# Designing a minibinder against a Rap1a immunity protein domain

The target is a Rap1a immunity protein domain-containing protein from Vibrio agarilyticus.

Target sequence: MLLMLSFSVQAEYTKDDESICVAGRTAAGLIMHYRQQGESAQDLFDYFGSVDVPKSVKSIYIKLVEQAYKLPKVSNLEYKEMAISQFEERTYALCKEQRSK

Starting binder: MKSSSKDKIKVFILLMLFLPLLKKFSKGKNSDIDRYYKRRIKAIFESLDLEELEEIGKEMVEIYKKIEAEAA

Backbone model:
């Protein structure tokens, strides 16, 4: 009755969710860009480990770095651009899926 | 409702970390990539509700100061 209407509201994808997922997509693209440029994963981890920000934000960036560095670095510029775009789209799709449940 | 000031703070902090990150890892200040990502970050800021921005702006200023100090 009251519990089902008030507390069982299904998660819906809001404008705030879109803002988070767009921000996540942008972060993913930049991180993959540095991966494709040959930047050290450890340098990125050191940076995010040193900033004094909420852990929930820090963990987003650290996870993106981990995921980006599991994917191959490619030598061809067009393939680098595809790797960046594909990582962006993957990140955005996963974010939308998670925040729609 | 899932809309909350914590989600908006999270978006702001995510975006604010881009600027020191760009500063630390960019090879040139005027590269096409830097401008592309700065433009995308600006667009996200402009899409936010201005009234909600004002409510969290004081907290964001404090967080931004800490991020800038640590990125230097």
């Amino acid at each position: 009755m009251l519990l089902m209407l008030s507390f069982s509201v299904q998660a819906e994808y809001t404008k705030d969710d879109e803002s988070i997922c767009v921000a996540g997509r942008t972060a993913a693209g930049l991180i993959m860009h540095y991966r494709q440029q040959g930047e050290s994963a450890q340098d990125l981890f050191d940076y995010f480990g040193s900033v004094d920000v909420p852990k929930s934000v820090k963990s987003i960036y650290i996870k993106l770095v981990e995921q980006a560095y599991k994917l191959p670095k490619v030598s061809n510029l067009e393939y680098k651009e595809m790797a960046i775009s594909q990582f962006e789209e993957r990140t955005y799709a996963l974010c939308k899926e998670q925040r729609s449940k | 409702m899932k809309s909350s000031s914590k989600d908006k703070i999270k978006v702001f902090i995510l975006l604010m970390l881009f600027l020191p990150l760009l500063k630390k890892f960019s090879k040139g200040k005027n590269s096409d990539i830097d401008r592309y990502y700065k433009r995308r970050i600006k667009a996200i800021f402009e899409s936010l509700d201005l009234e909600e921005l004002e409510e969290i702006g004081k907290e964001m200023v404090e967080i931004y100061k800490k991020i800038e100090a640590e990125a230097a």

All structures and binding effects here are model predictions, not experimental findings.

## F18Y + L21K

With F18Y + L21K, the binder is predicted to bind less tightly than the starting design, our first template. Binder F18 originally rests against target T26, A27 and Y61, and binder L21 against target L30, Y34, Y47 and F48. The variant has no reliable modelled placement. Burying a hydroxyl or a charge on this largely hydrophobic surface could be costly.

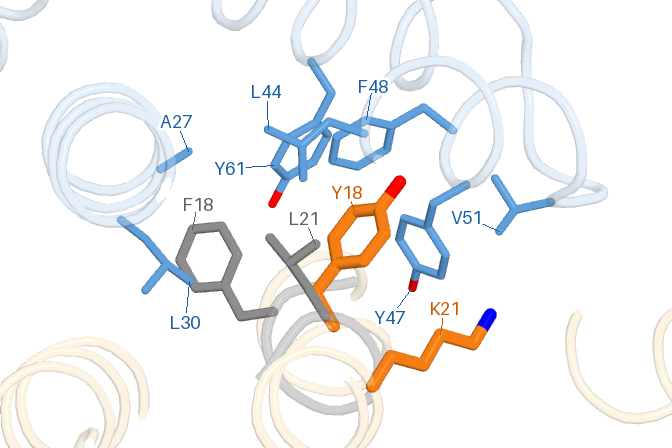
F18Y + L21K overlaid on the template's pose, with old side chains gray, new ones orange, and target residues including L30, Y47 and Y61 blue. Each close-up shows one of several predicted models, with close polar atoms joined by dashes; a bond that most other predictions lack is treated as absent in the text.

## Y37F

The Y37F variant is expected to associate less readily than the template. Binder Y37 lies against target T26, G29 and L30, hydrogen bonding to E88 and the backbone of G29 and L30. Phenylalanine lacks the hydroxyl, which may matter in this particular template, and the model cannot position the variant with confidence.

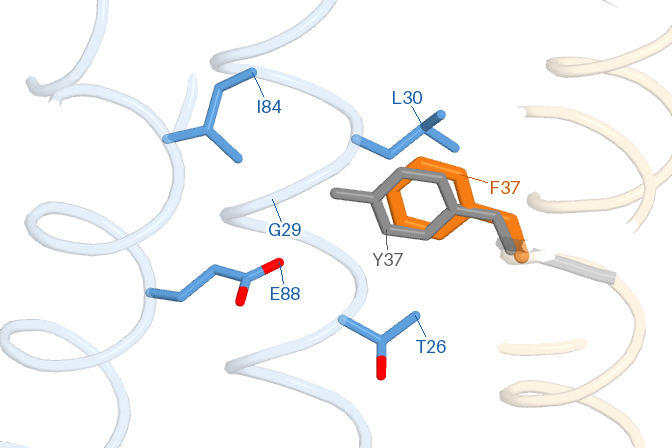
Y37F beside target T26, G29, L30 and E88.

## R40Q + E70R

For R40Q + E70R, predicted binding suffers. Binder R40 sits near the like-charged target R25, but makes a salt bridge with E88 and a hydrogen bond to T26. Binder E70 hydrogen bonds to the backbone of target D52. The variant's placement is uncertain, and either lost set of polar interactions could be responsible.

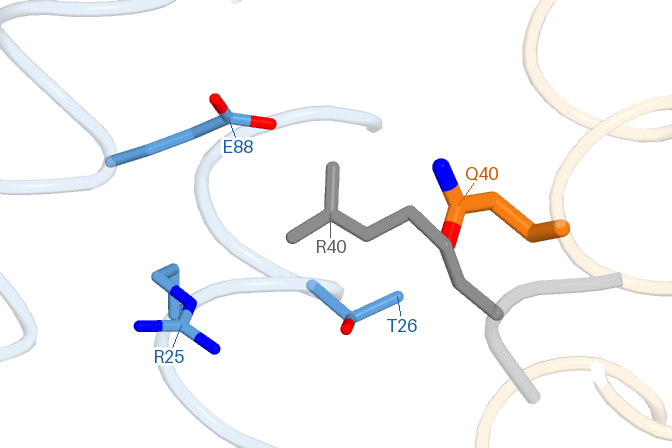
R40Q near target R25, T26 and E88.

## V11T

With V11T in place, the binder underperforms the template in the prediction, and no dependable complex emerges. Binder V11 nestles against target S19 and I20. Threonine has a similar shape but swaps a methyl for a hydroxyl, suggesting that this spot prefers a nonpolar group.

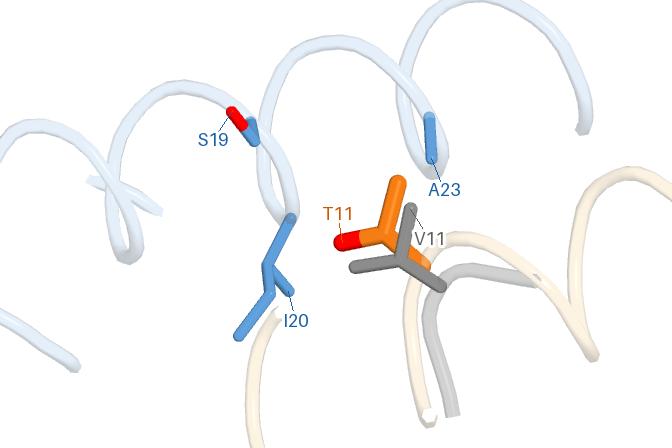
V11T beside target S19, I20 and A23.

## L17A + L21Q

With L17A + L21Q, the modelled binder holds the target less tightly. Binder L17 contacts target V51, V53 and Y61, next to the aromatic patch covered by binder L21. Alanine removes bulk and glutamine adds polarity. Either might explain why the variant finds no convincing position.

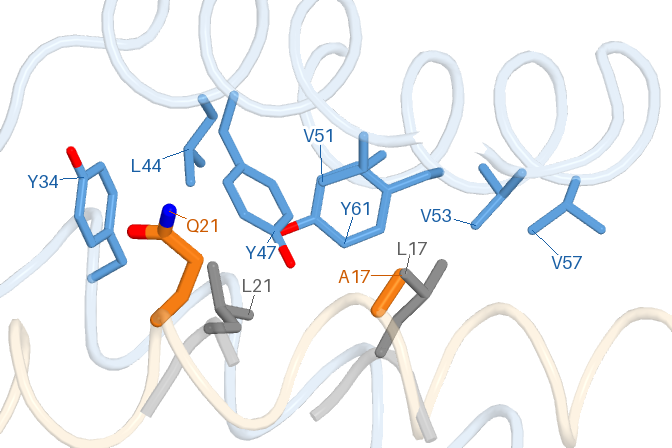
L17A + L21Q among target Y34, Y47, V51, V53 and Y61.

## F18L + F25N

The F18L + F25N variant is predicted to associate less readily, with its docking unresolved. Binder F25 spans target Y34, E39, D43, L44 and Y47, while binder F18 reaches target Y61. Losing the broad face of either ring could leave the surfaces poorly matched.

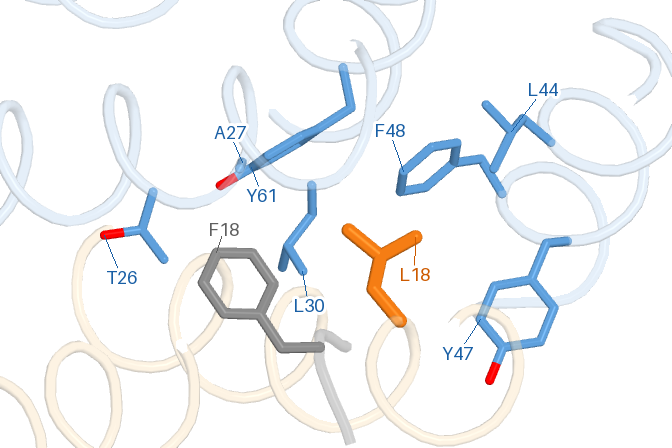
F18L near target T26, A27, L30 and Y61.

## K10F

For K10F, computed binding is essentially unaffected. Binder K10 touches target V57 and I60; phenylalanine keeps these contacts and adds S56. Meanwhile binder L14 loses target V57, so the ring may simply redistribute the packing. The template keeps K10.

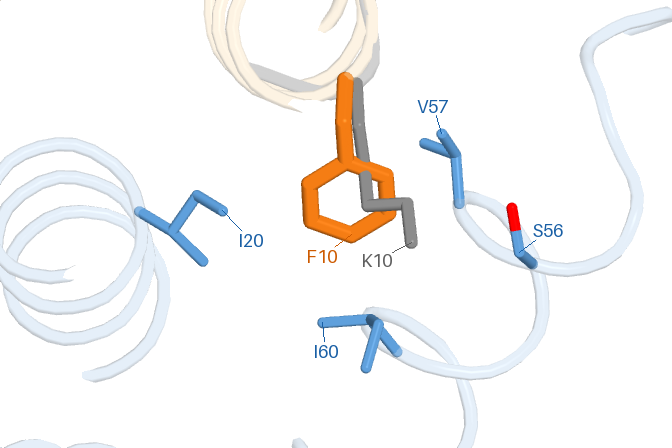
K10F beside target S56, V57 and I60.

## P20K + I44E

With P20K + I44E in place, the binder is predicted to outperform the template by a wide margin. Binder E44 keeps isoleucine's contact with target V22 and adds a hydrogen bond to T26. Binder position 20 only grazes target Y47, before and after, but removing proline may steady the first helix. Elsewhere, binder F18 gains target A23 and binder L14 loses target I60. Neither substitution can be credited alone, and both enter the new template.

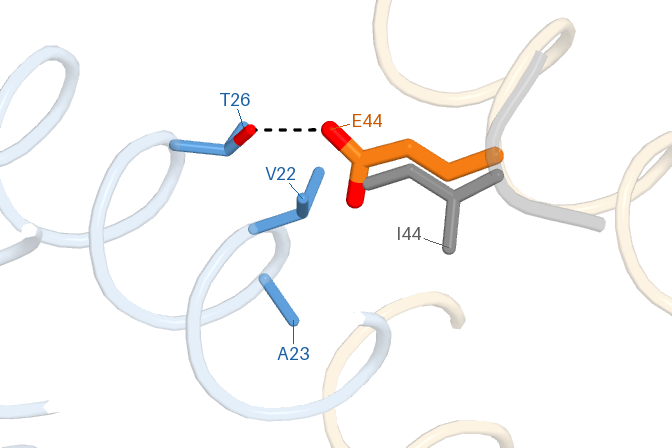
I44E beside target V22, A23 and T26.

## K20Y

With K20Y, the binder is expected to bind far less tightly, and its placement becomes unreliable. Binder K20 only brushes target Y47, so lost contacts do not explain this. A rigid ring may crowd an edge where lysine can bend away.

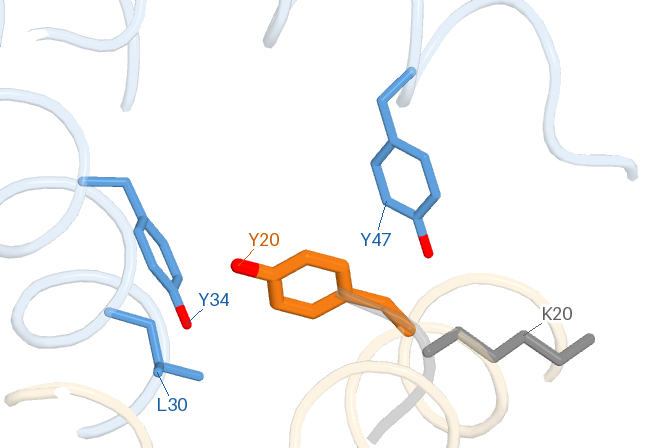
K20Y overlaid on the template's pose, near target L30, Y34 and Y47.

## S26M

The S26M variant associates less readily than the template in the model. Binder S26 lightly touches target Y34, whereas methionine finds no consistent partner. Binder V11, F18 and F25 lose target S19, A23 and Y47 respectively, while binder L14 gains target I60 and binder I33 gains target L77 and K80. The larger side chain may shift the fit unfavorably.

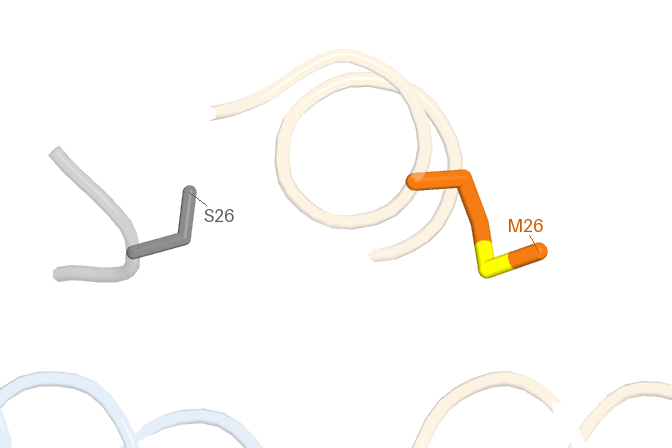
S26M with the template overlaid on the variant's pose, and no target residue near enough to draw.

## I33V + Y37D

For I33V + Y37D, predicted binding suffers badly, leaving no trustworthy complex. Binder I33 contacts target H33. In this template, binder Y37 lies against target G29 and L30 and hydrogen bonds to E88. Aspartate removes the ring and could bring negative charge near E88, though the shorter valine may also contribute.

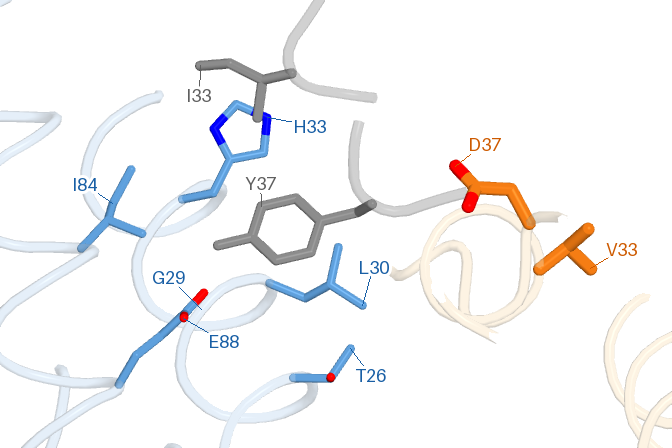
I33V + Y37D overlaid on the template's pose, near target G29, L30, H33 and E88.

## F25W

With F25W in place, the binder falls far short of the template in the prediction and cannot be placed reliably. Binder F25 fits among target Y34, E39, D43, L44 and Y47. Tryptophan is also aromatic, so its greater size or different shape is the likely problem.

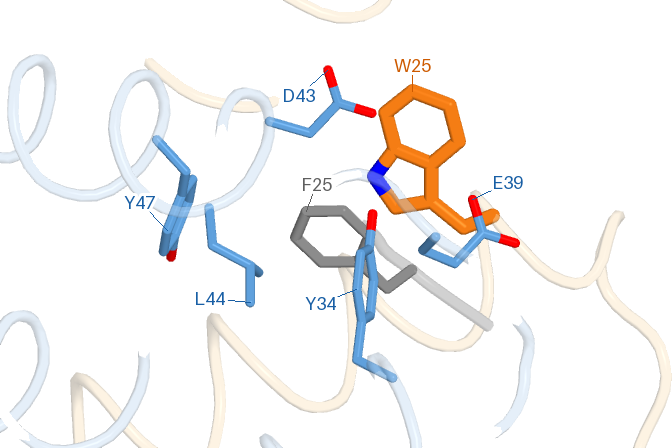
F25W among target Y34, E39, D43, L44 and Y47.

## L17P + Y37W

With L17P + Y37W, the modelled binder holds the target far less tightly, in no well-defined position. Proline could distort the helix where binder L17 meets target V51, V53 and Y61. Tryptophan could overfill the space binder Y37 occupies beside target G29 and L30. The pair does not separate these possibilities.

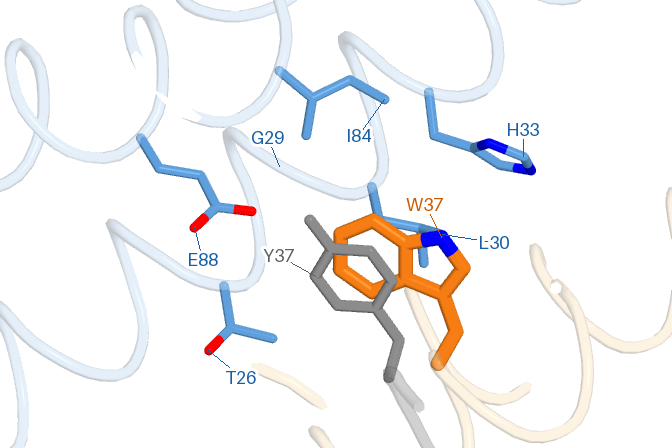
Y37W near target G29, L30, H33 and E88.

## Y37F

The Y37F variant is predicted to associate far more readily than the current template, and replaces it. Binder F37 gives up the hydrogen bond to target E88, keeps G29 and L30, and gains T26. Binder K8 gains a salt bridge with target D16, and binder L14 picks up target I60. Binder L17 trades target V53 for F48, and binder F18 loses side-chain packing with target A23 and Y61.

This same substitution lowers predicted binding in the starting design. With P20K + I44E present, however, tyrosine already lacks its hydrogen bonds to the target backbone, so its hydroxyl may be less useful. A substitution's value depends on the surrounding design.

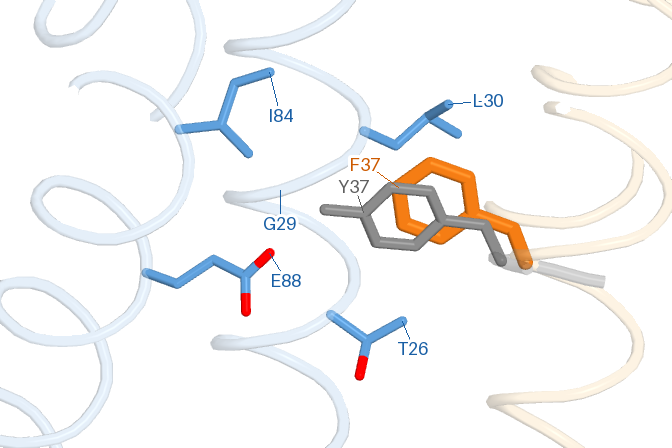
Y37F beside target T26, G29, L30 and E88.

## I13A + K24R

For I13A + K24R, computed binding declines. Binder I13 covers target V53, P54 and V57, whereas alanine just reaches V57. Binder R24 retains lysine's contact with target Y47. Binder L14, L17 and K20 gain target A23, V57 and V51 respectively, apparently without compensating. Lost isoleucine packing is the likelier cause, though it is not isolated.

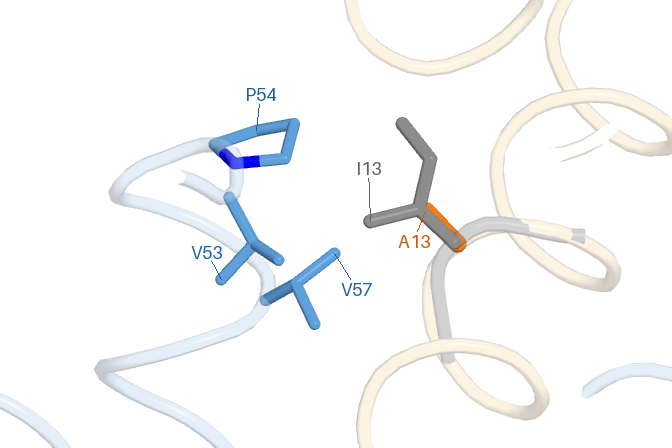
I13A beside target V53, P54 and V57.

## L22G

With L22G in place, the binder is expected to underperform the template severely, and its docking is uncertain. Binder L22 leans on target L30. Glycine removes that hydrophobic contact and may also loosen the helix carrying much of the interface.

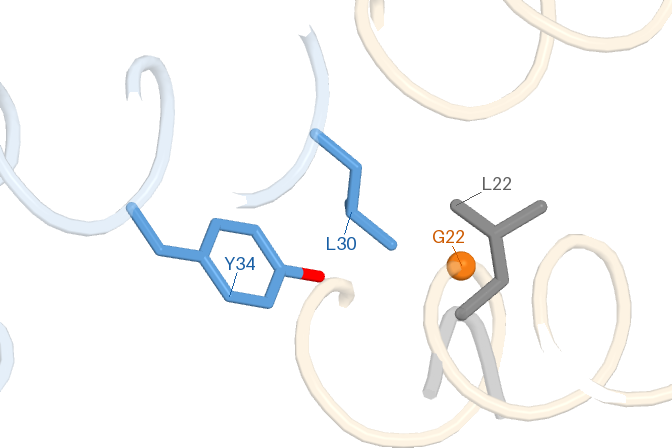
L22G near target L30 and Y34.

## F18W + I41E

With F18W + I41E, the binder is predicted to bind far less tightly, with no credible placement. Binder F18 sits against target T26, A27 and L30, and binder I41 also touches target T26. The larger ring may not fit, or the new charge may disrupt the shared packing.

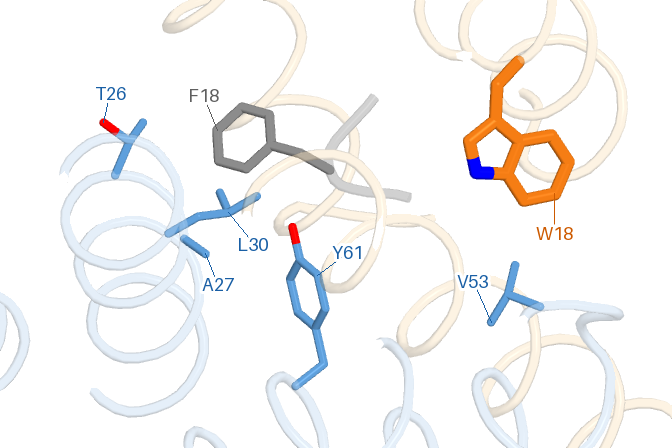
F18W overlaid on the template's pose, near target T26, A27, L30 and Y61.

## K8A + K29M

The K8A + K29M variant associates about as readily as the template in the model. Salt bridges from binder K8 to target D16 and binder K29 to target E39 both disappear. Alanine skims D16, and methionine makes no lasting contact. Water may compete for these charges, making the bridges worth little. The template keeps both lysines.

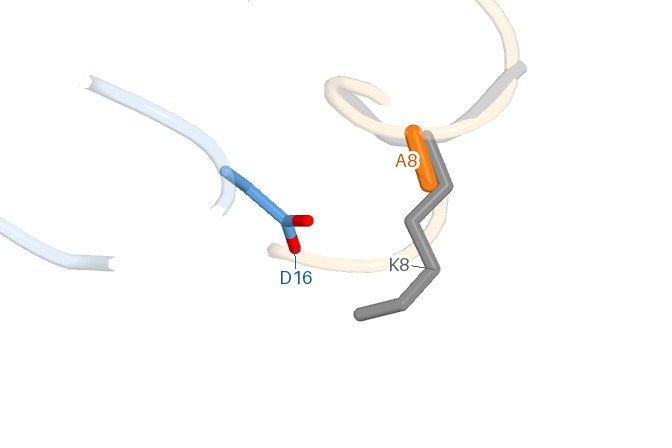
K8A beside target D16.

## F37V

For F37V, predicted binding suffers greatly. Binder F37 covers target T26, G29 and L30, but valine contacts H33 instead. Binder K8 also loses its salt bridge with target D16, while binder K10 gains target I20. Hydrophobicity alone seems insufficient here without the ring's reach and flat face.

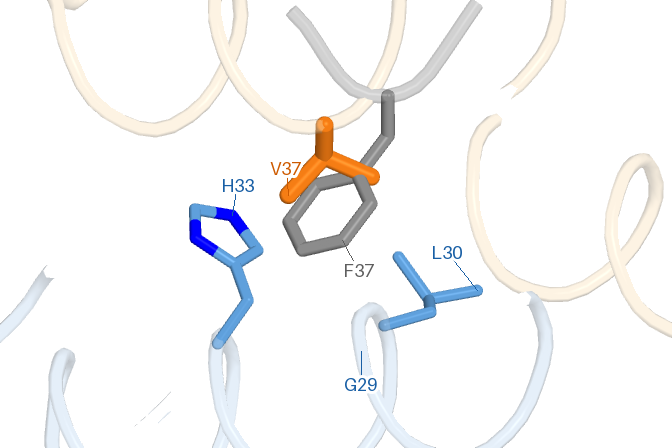
F37V with the template overlaid on the variant's pose, near target G29, L30 and H33.

## The final design

The best design carries P20K + I44E + Y37F. It is predicted to bind far better than the starting binder, with a confidently modelled interface.

Final binder: MKSSSKDKIKVFILLMLFLKLLKKFSKGKNSDIDRYFKRRIKAEFESLDLEELEEIGKEMVEIYKKIEAEAA

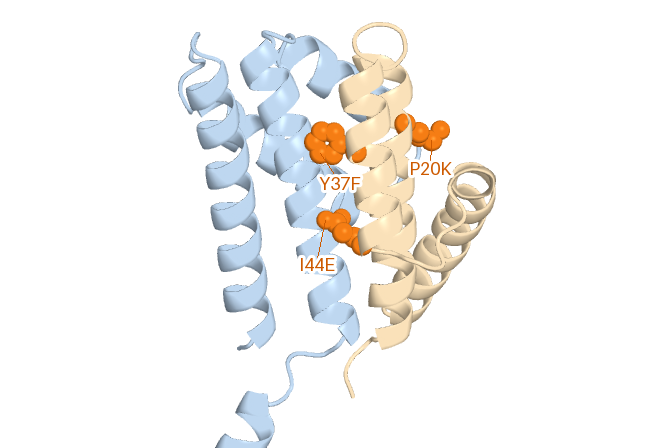
The whole final complex, with the target pale blue, the binder pale orange and the substituted side chains as orange spheres.

## What this target wants

The predictions favor a continuous hydrophobic face on the binder's first helix. Binder V11 meets target S19 and I20, binder I13 and L14 cover the region around target V57, and binder L17, F18, L21, L22 and F25 engage the surface formed by target L30, Y34, Y47, F48 and Y61. Single substitutions support nonpolar valine at 11, leucine at 22 and phenylalanine at 25. Evidence for 13, 17, 18 and 21 comes from paired changes, and L14 is untested.

On the binder's second helix, the predictions favor phenylalanine at 37 against target T26, G29 and L30, in a design that also has the K20 and E44 pair. Binder E44 hydrogen bonds to target T26, and binder R40 keeps its salt bridge with target E88. Binder positions 8, 10 and 29 appear more forgiving.

The predictions argue against putting charges, polar groups or helix breakers into the hydrophobic face, trimming its side chains, or enlarging its rings to tryptophan. They also favor keeping lysine over tyrosine at binder position 20, and serine over methionine at 26, even though both lie at the edge of the interface.